# A helical minibinder against a bacterial peptidase C51 domain

The target is a bacterial protein containing a peptidase C51 domain, and the binder is an 82-residue minibinder that meets it with two helices. All structures and binding outcomes described here are computed, and none has been measured.

Target sequence: MYVARWWASPGEYKPWPEELIFFFEEAGTEIVPTLAEAKKTLATLGSGAFVGGGIRHWCGIFACHVLHYAGVDVSWTLHGGRMKGKSGYQIQYVPGDRNIRPGDVAVVPKAHHHFVVTAIDYDNNQLESVDGNTTGQYIRQRDKKIRYSWKDGPDYASRNIYGYYRVLV

Starting binder sequence: MSRVERRQAERRAEYLRLLKVYLDVSGIYEKAVLSDPDLSEEEKRRILERLAEAHRRAMEQARRNVEIILRRIEEEAEEERR

Structure prediction before any mutation:
């Protein structure tokens, strides 16, 4: 079961329990899952991570992982679900969707979900992203078939961008 | 190829696909630095060198983490035989 889900399709990747722990450690969170908690988390069909006897979401933590790979030192605070800059990097939170661009970490209202913006389709007000903590505990690239829209409309309310983090370099 | 070896090869392939995404994001930040009109050329060089060094450390850590997972695949297969 667990191994088979790692090979479901291109652009999808289910982390190993050790990788999930590493994401928390790398983000410098207040607590990190034990191996047992990470295994339990990755076995669920939902989106929550079991950490320290509670449910935590790892979408923001994964965004930190992506930024760390890009060389930007950031941390994640589980209390309040917030990203902060480290090592002289400043992170600004901008309410709304105005001037959002690739490299920003967007926040949408449904489940307070965070993801890294990888491309913008300005003509259609849509964006592409890489997301952690998607349904079934996958990392997913969201592009041609599944895109977030940042403009209001009858079909996109759950996809409206609530705000975004901008790294100030 | 054994079941273990197949699982390990597939895990490496998955990581290569993710690596492309990570490199795309790294390129976004590099471009942002290069295009910043408020940064001097010296400041751009210093920032890019810092980003490149941090990127190299992240790559090394990612490589070590993959090795840990490959070992865990072997361990799980052994445990299943018991």
């Amino acid at each position: 079961m667990y191994v088979a889900r790692w090979w479901a399709s291109p652009g999808e990747y289910k982390p190993w329990p050790e990788e999930l722990i590493f994401f928390f450690e790398e983000a410098g969170t207040e607590i990190v899952p034990t191996l047992a908690e990470a295994k339990k988390t990755l076995a669920t069909l939902g989106s929550g991570a079991f950490v320290g006897g509670g449910i935590r979401h790892w979408c923001g933590i994964f965004a930190c992982h992506v930024l760390h790979y890009a060389g930007v030192d950031v941390s994640w605070t589980l209390h309040g679900g917030r990203m902060k800059g480290k090592s002289g990097y400043q992170i600004q939170y901008v309410p709304g969707d105005r001037n959002i661009r690739p490299g920003d970490v967007a926040v949408v209202p449904k489940a307070h979900h965070h993801f890294v913006v990888t491309a913008i389709d300005y003509d259609n007000n849509q964006l592409e992203s890489v997301d952690g903590n998607t349904t079934g505990q996958y990392i997913r690239q969201r592009d041609k078939k599944i895109r977030y829209s940042w403009k209001d409309g009858p079909d996109y309310a759950s996809r409206n961008i609530y705000g975004y983090y901008r790294v100030l370099v | 190829m054994s079941r273990v070896e197949r699982r390990q090869a597939e895990r490496r392939a998955e990581y290569l696909r993710l690596l492309k995404v990570y490199l795309d994001v790294s390129g976004i930040y590099e471009k942002a630095v290069l295009s910043d009109p408020d940064l001097s050329e010296e400041e751009k060089r210093r920032i890019l060198e810092r980003l490149a060094e941090a990127h190299r450390r992240a790559m090394e850590q990612a490589r070590r983490n993959v090795e840990i997972i490959l070992r865990r695949i072997e361990e799980e297969a052994e445990e299943e035989r018991r």

The site centres on a target helix carrying H65, V66, Y69 and A70. To one side lie the target's aromatic Y13, W16 and F22 and its acidic E18 and E19, and to the other its loop residues Y89, P102 and V169. Each variant is made from the best design so far, called the current lead, and is compared with it.

## Helix 1 and the neighbouring target loops

It seems that R7E, placed in the starting design, is unfavourable to predicted binding. Binder R7, early in helix 1, only grazes target W16, and the glutamate finds no lasting partner. Reversing a charge near an acidic part of the target may be costly, but so small a change in contacts does not settle the cause. The swap is dropped.

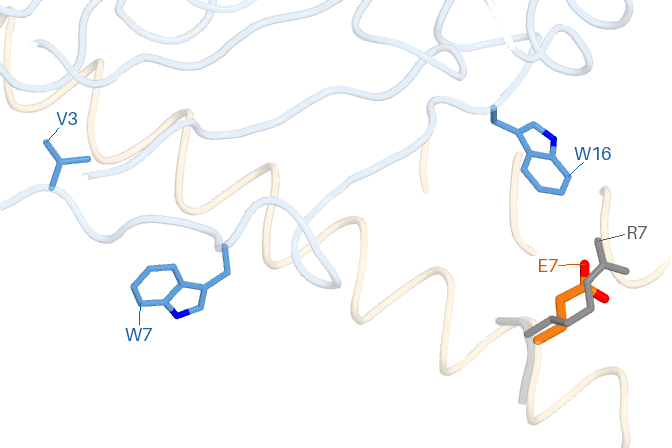
The R7E swap beside target V3, W7 and W16, with the old side chain in gray, the new one in orange and target residues in blue. Each close-up shows one of several predicted models, with close polar atoms joined by dashes; the description keeps to bonds found in a majority of the models.

The predicted affinity conferred by V25S trails far behind that of the current lead. Binder V25 rests against target V66, whereas the serine variant cannot be placed reliably on the target. A small hydroxyl side chain is probably a poor substitute in this nonpolar contact, and valine stays.

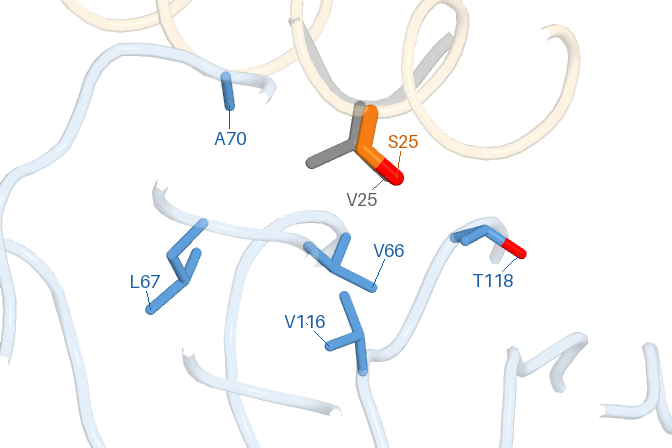
The V25S swap with target V66, L67, A70, V116 and T118.

The variant combining V21P and I28K shows a large loss in computed affinity. In the current lead, binder V21 meets target V130 and binder I28 meets target P102, but the variant has no dependable bound arrangement. Proline may distort helix 1, and lysine brings charge to a hydrophobic contact. Either could be responsible, and neither is kept.

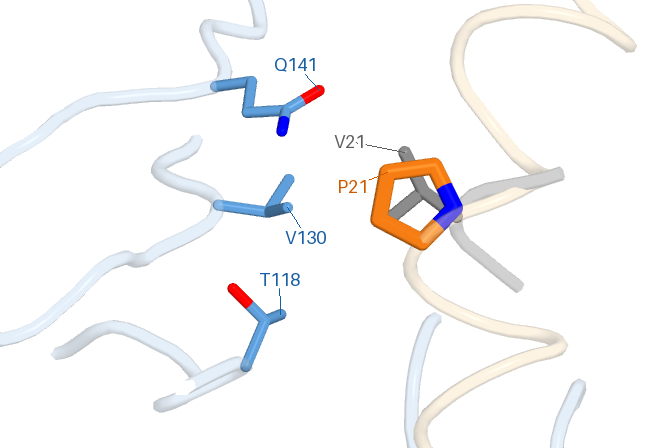
The V21P swap with target T118, V130 and Q141.

With R50W in place, the binder is predicted to underperform the current lead by a wide margin. Binder R50, on helix 2, lies against target Y89, and with tryptophan the binding geometry becomes uncertain. The rigid indole may not fit where a flexible, charged chain does. The starting design remains the current lead.

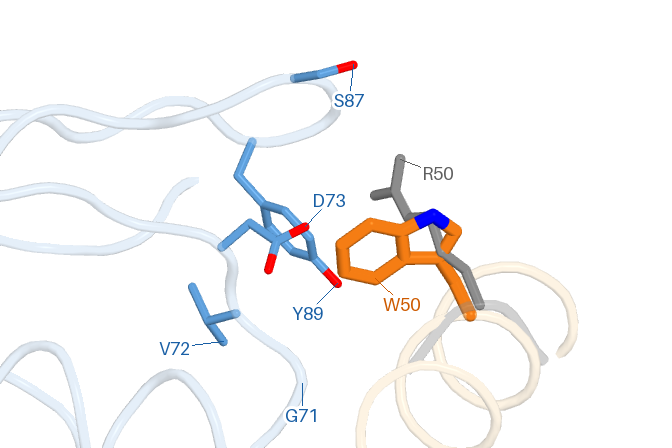
The R50W swap with target G71, V72, D73, S87 and Y89.

## Polar positions along helix 1

In the case of D24E, predicted binding improves. Binder D24 has no persistent contact with the target, while E24 just reaches target T118 and Q141. The extra methylene plausibly brings the same charge within range of these polar strand residues. This variant becomes the current lead.

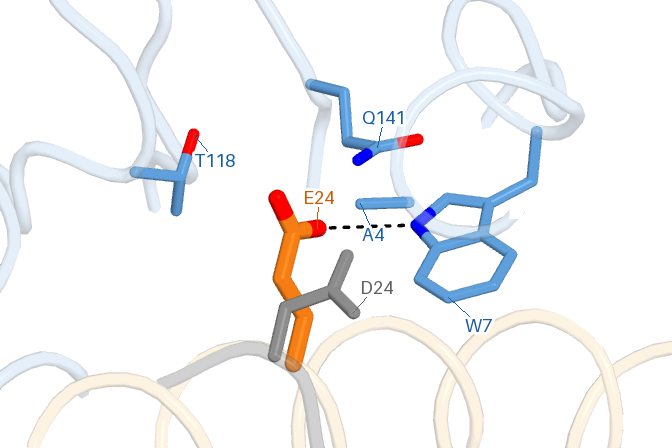
The D24E swap with target A4, W7, T118 and Q141.

Placed together in the current lead, E14D and S26Q appear favourable to modelled binding. The partners do not change: binder position 14 still leans on target Y13, and binder position 26 on target A70. A shorter acid or a longer amide may fit more comfortably, but the contacts neither explain the gain nor assign it to one swap. Both are carried forward with E24.

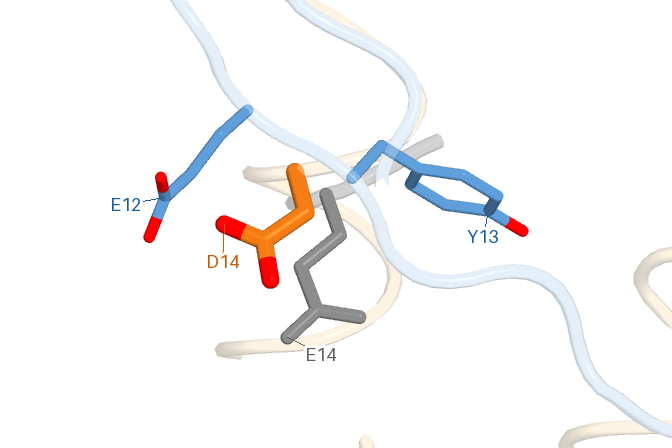
The E14D swap with target E12 and Y13.

## The hydrophobic patch by the target's C-terminus

The affinity expected from Y29E with R50L falls far below that of the current lead. Binder Y29 sits among target L67, V72, G103 and V167 and hydrogen-bonds to the G103 backbone. Binder R50 touches target Y89 and bonds to the backbone of target S87. The double variant finds no convincing placement, perhaps because a carboxylate enters nonpolar surroundings, or because leucine cannot make the arginine's hydrogen bond. Both swaps are discarded.

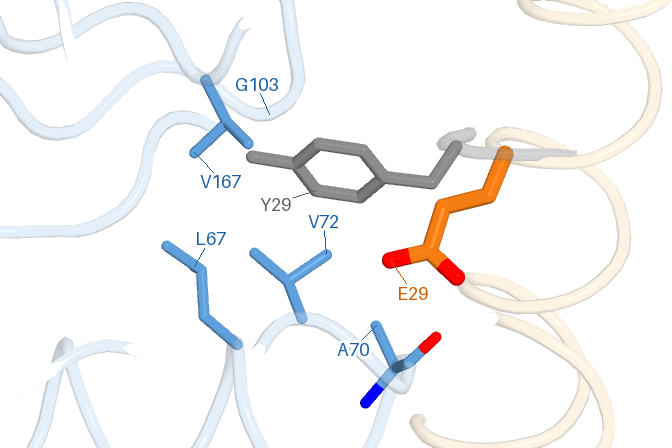
The Y29E swap, laid onto the earlier design's pose, with target L67, A70, V72, G103 and V167.

Assessed against the target, variant V33L gives a large loss in predicted affinity. Valine and leucine at this binder position both contact target V169, so the contacts leave the loss unexplained. Valine is retained.

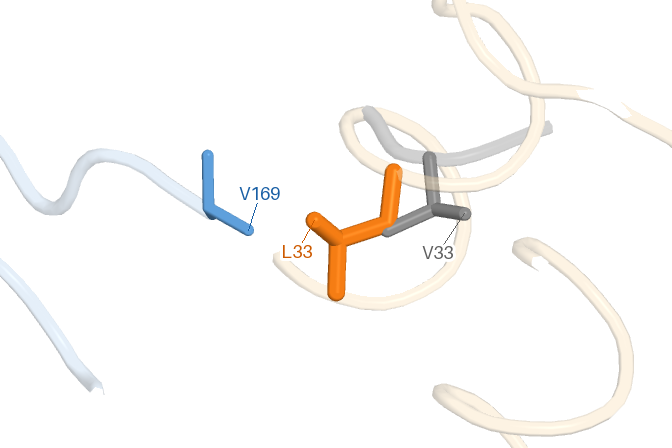
The V33L swap with target V169.

With Y29L in place, the binder outperforms the current lead in the predictions. Leucine gives up the tyrosine's hydrogen bond to target G103 and only brushes target L67, A70, V72 and G103. Elsewhere, binder D14 gains a hydrogen bond to target W16, binder E24 gains one to target Q141, and binder I69 meets target E18. Binder R11 loses its bond to target Y13, and binder Y22 its contact with target V66. A smaller side chain that is still nonpolar may let the whole binder settle differently. L29 joins D14, E24 and Q26 in the current lead.

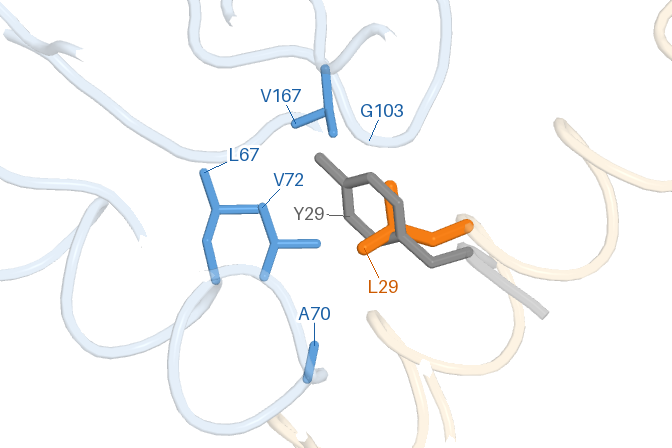
The Y29L swap with target L67, A70, V72, G103 and V167.

## The flanks of the site

As for D14R, computed binding suffers greatly. Arginine keeps the contact with target Y13 but trades the hydrogen bond to target W16 for one to the backbone of target K14, and binder E24 loses its bond to target Q141. A long cation seems less suited to this loop than a short acid, even though it finds a partner. D14 stays.

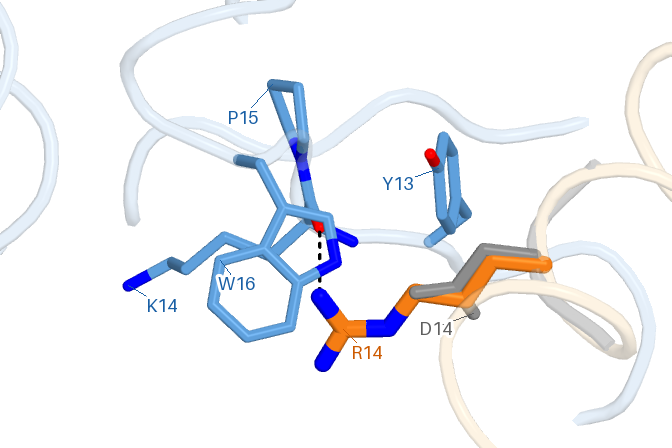
The D14R swap with target Y13, K14, P15 and W16.

The pair E24Y and A62H seems unfavourable to predicted binding when added to the current lead. Tyrosine keeps the contact with target T118, bonds to its backbone and reaches target Y2, but lacks the glutamate's bond to target Q141. Histidine lies against target Y69, as alanine does. Binder I69 gains target E19, while binder D14, V25 and R50 lose interactions with target W16, V116 and G88, respectively. The added bulk may disturb the wider fit, though the two swaps cannot be separated. Neither is kept.

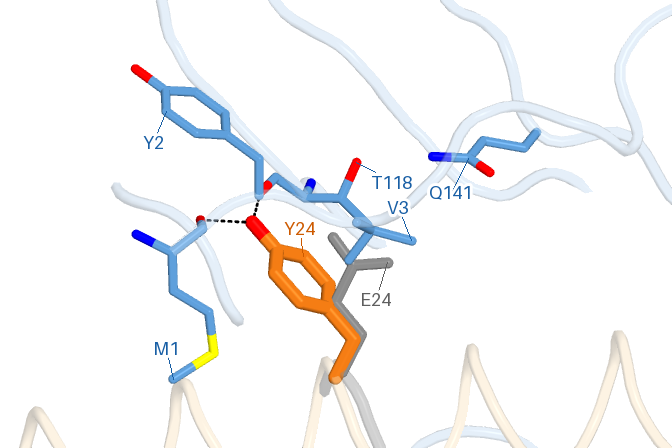
The E24Y swap with target Y2, T118 and Q141 among the surrounding residues.

The modelled affinity conferred by I47R roughly equals that of the current lead. Arginine preserves the isoleucine's contact with target V169 and adds a hydrogen bond to its backbone, and binder L29, V33 and L51 also come to rest on that residue. However, the bonds from binder E24 to target Q141 and from binder R50 to target G88 disappear. Gains and losses may cancel, and the current lead keeps I47.

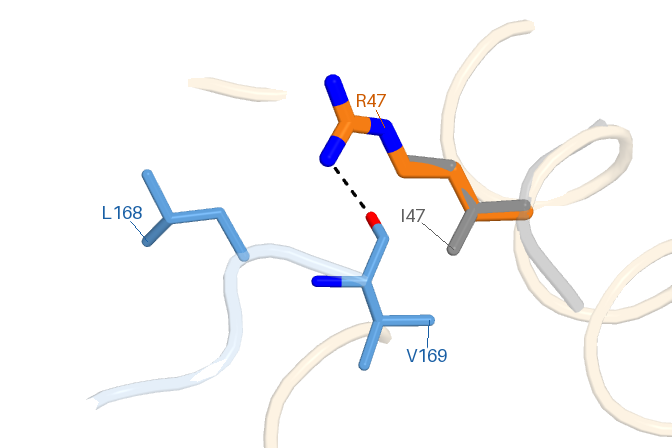
The I47R swap with target L168 and V169.

The variant carrying I28R and H55F shows a steep loss in predicted affinity. In the current lead, binder I28 lies against target P102 and T118, and binder H55 hydrogen-bonds to the backbone of target Y69. No well-defined complex emerges for the variant. Arginine puts charge into a largely nonpolar contact and phenylalanine cannot form the histidine's bond, so either may contribute. Both are set aside.

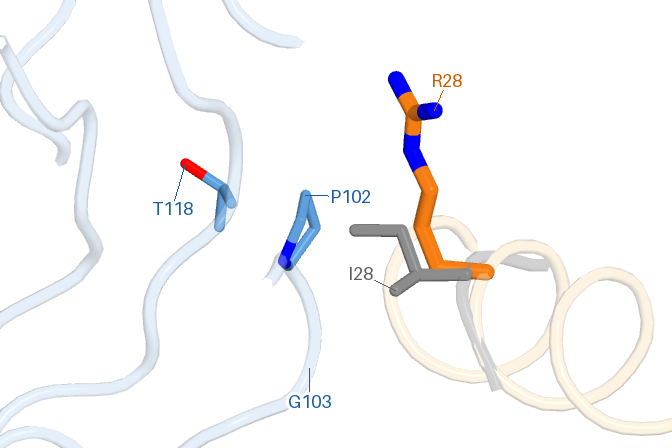
The I28R swap, laid onto the earlier design's pose, with target P102, G103 and T118.

## The face of helix 2 and the target's Y13 loop

With N65Y in place, the binder is expected to fall well short of the current lead. Both side chains contact target F22, but with tyrosine, binder A58 parts from target H68, and binder E24 and R50 lose their bonds to target Q141 and G88. The larger ring may shift helix 2 at the expense of distant contacts. N65 is retained.

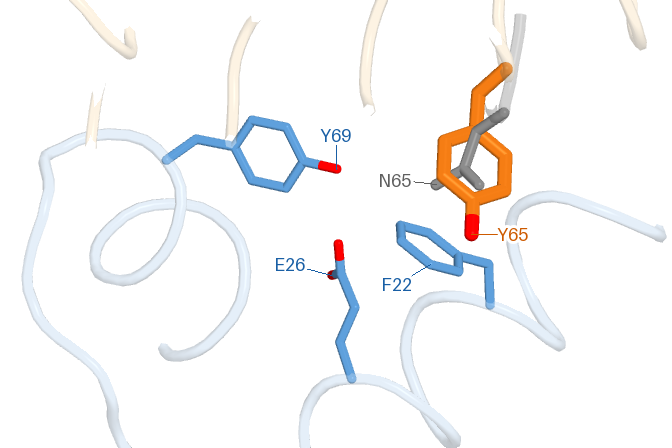
The N65Y swap with target F22, E26 and Y69.

In the case of D14S with A54G, predicted binding suffers. Serine still touches target Y13 but makes no bond to target W16. Glycine only skims target H68 and G71, whereas alanine sits against G71. Binder L18, R50 and I69 also lose interactions with target F62, G88 and W16, respectively. The missing hydrogen bonds or glycine's tendency to loosen a helix could account for the decline, and the current lead is unchanged.

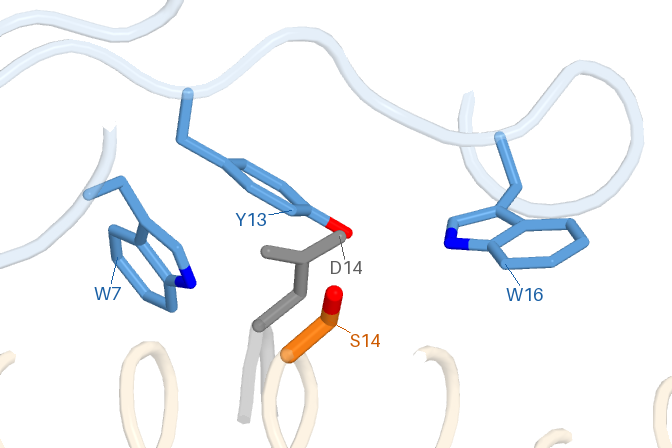
The D14S swap with target W7, Y13 and W16.

Introduced together, D14F and A58P appear strongly unfavourable to computed binding. Phenylalanine contacts target Y13 and I139 but forfeits the bond to target W16. Proline keeps the alanine's contacts with target H68 and Y69 and adds a backbone hydrogen bond to Y69. Binder Y15, Y22 and L29 gain interactions, while binder L18 loses target Y13 and F62 and binder V21 loses target V66. The ring may displace binder L18, or proline may bend helix 2. Neither swap is adopted.

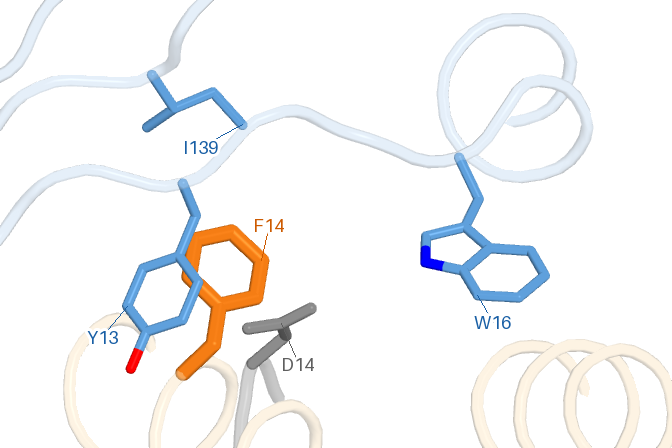
The D14F swap with target Y13, W16 and I139.

## The interface as a whole

The best design overall carries E14D, D24E, S26Q and Y29L. It is predicted to bind far better than the starting design, and its interface is modelled with confidence.

Final binder sequence: MSRVERRQAERRADYLRLLKVYLEVQGILEKAVLSDPDLSEEEKRRILERLAEAHRRAMEQARRNVEIILRRIEEEAEEERR

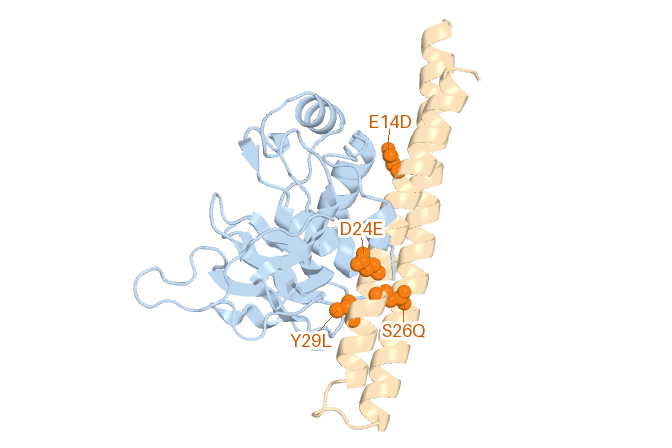
The final complex, with the target in pale blue, the binder in pale orange and the side chains that differ from the start as orange spheres.

The predictions favour a nonpolar stripe on helix 1, where binder L18, V21, V25 and I28 cover target F62, V66, V130, P102 and their neighbours. Beside it, they prefer leucine to tyrosine at binder position 29 and valine to leucine at 33. They also favour acids of particular lengths: glutamate at 24 reaches target Q141, and aspartate at 14 bonds to target W16, although the gain over E14 is seen only together with Q26.

On helix 2, the favoured design holds alanines at 54, 58 and 62 against target H68, Y69 and G71, uses R50 and H55 to hydrogen-bond to the target backbone, and keeps the modest N65 against target F22. Binder I69 and I73 cover target W16, and binder R11 and R72, one on each helix, form salt bridges with target E19 and E18, though no variant tests these positions. Binder position 47 accepts isoleucine or arginine about equally.

The predictions disfavour glutamate at binder position 7, arginine at 14, serine at 25 and large aromatics at 50 or 65. Less directly, the paired swaps argue against charge at 28 or 29, added bulk at 24 and 62 together, and proline or glycine within the helices. A new local contact is best judged by what it costs across the rest of the interface.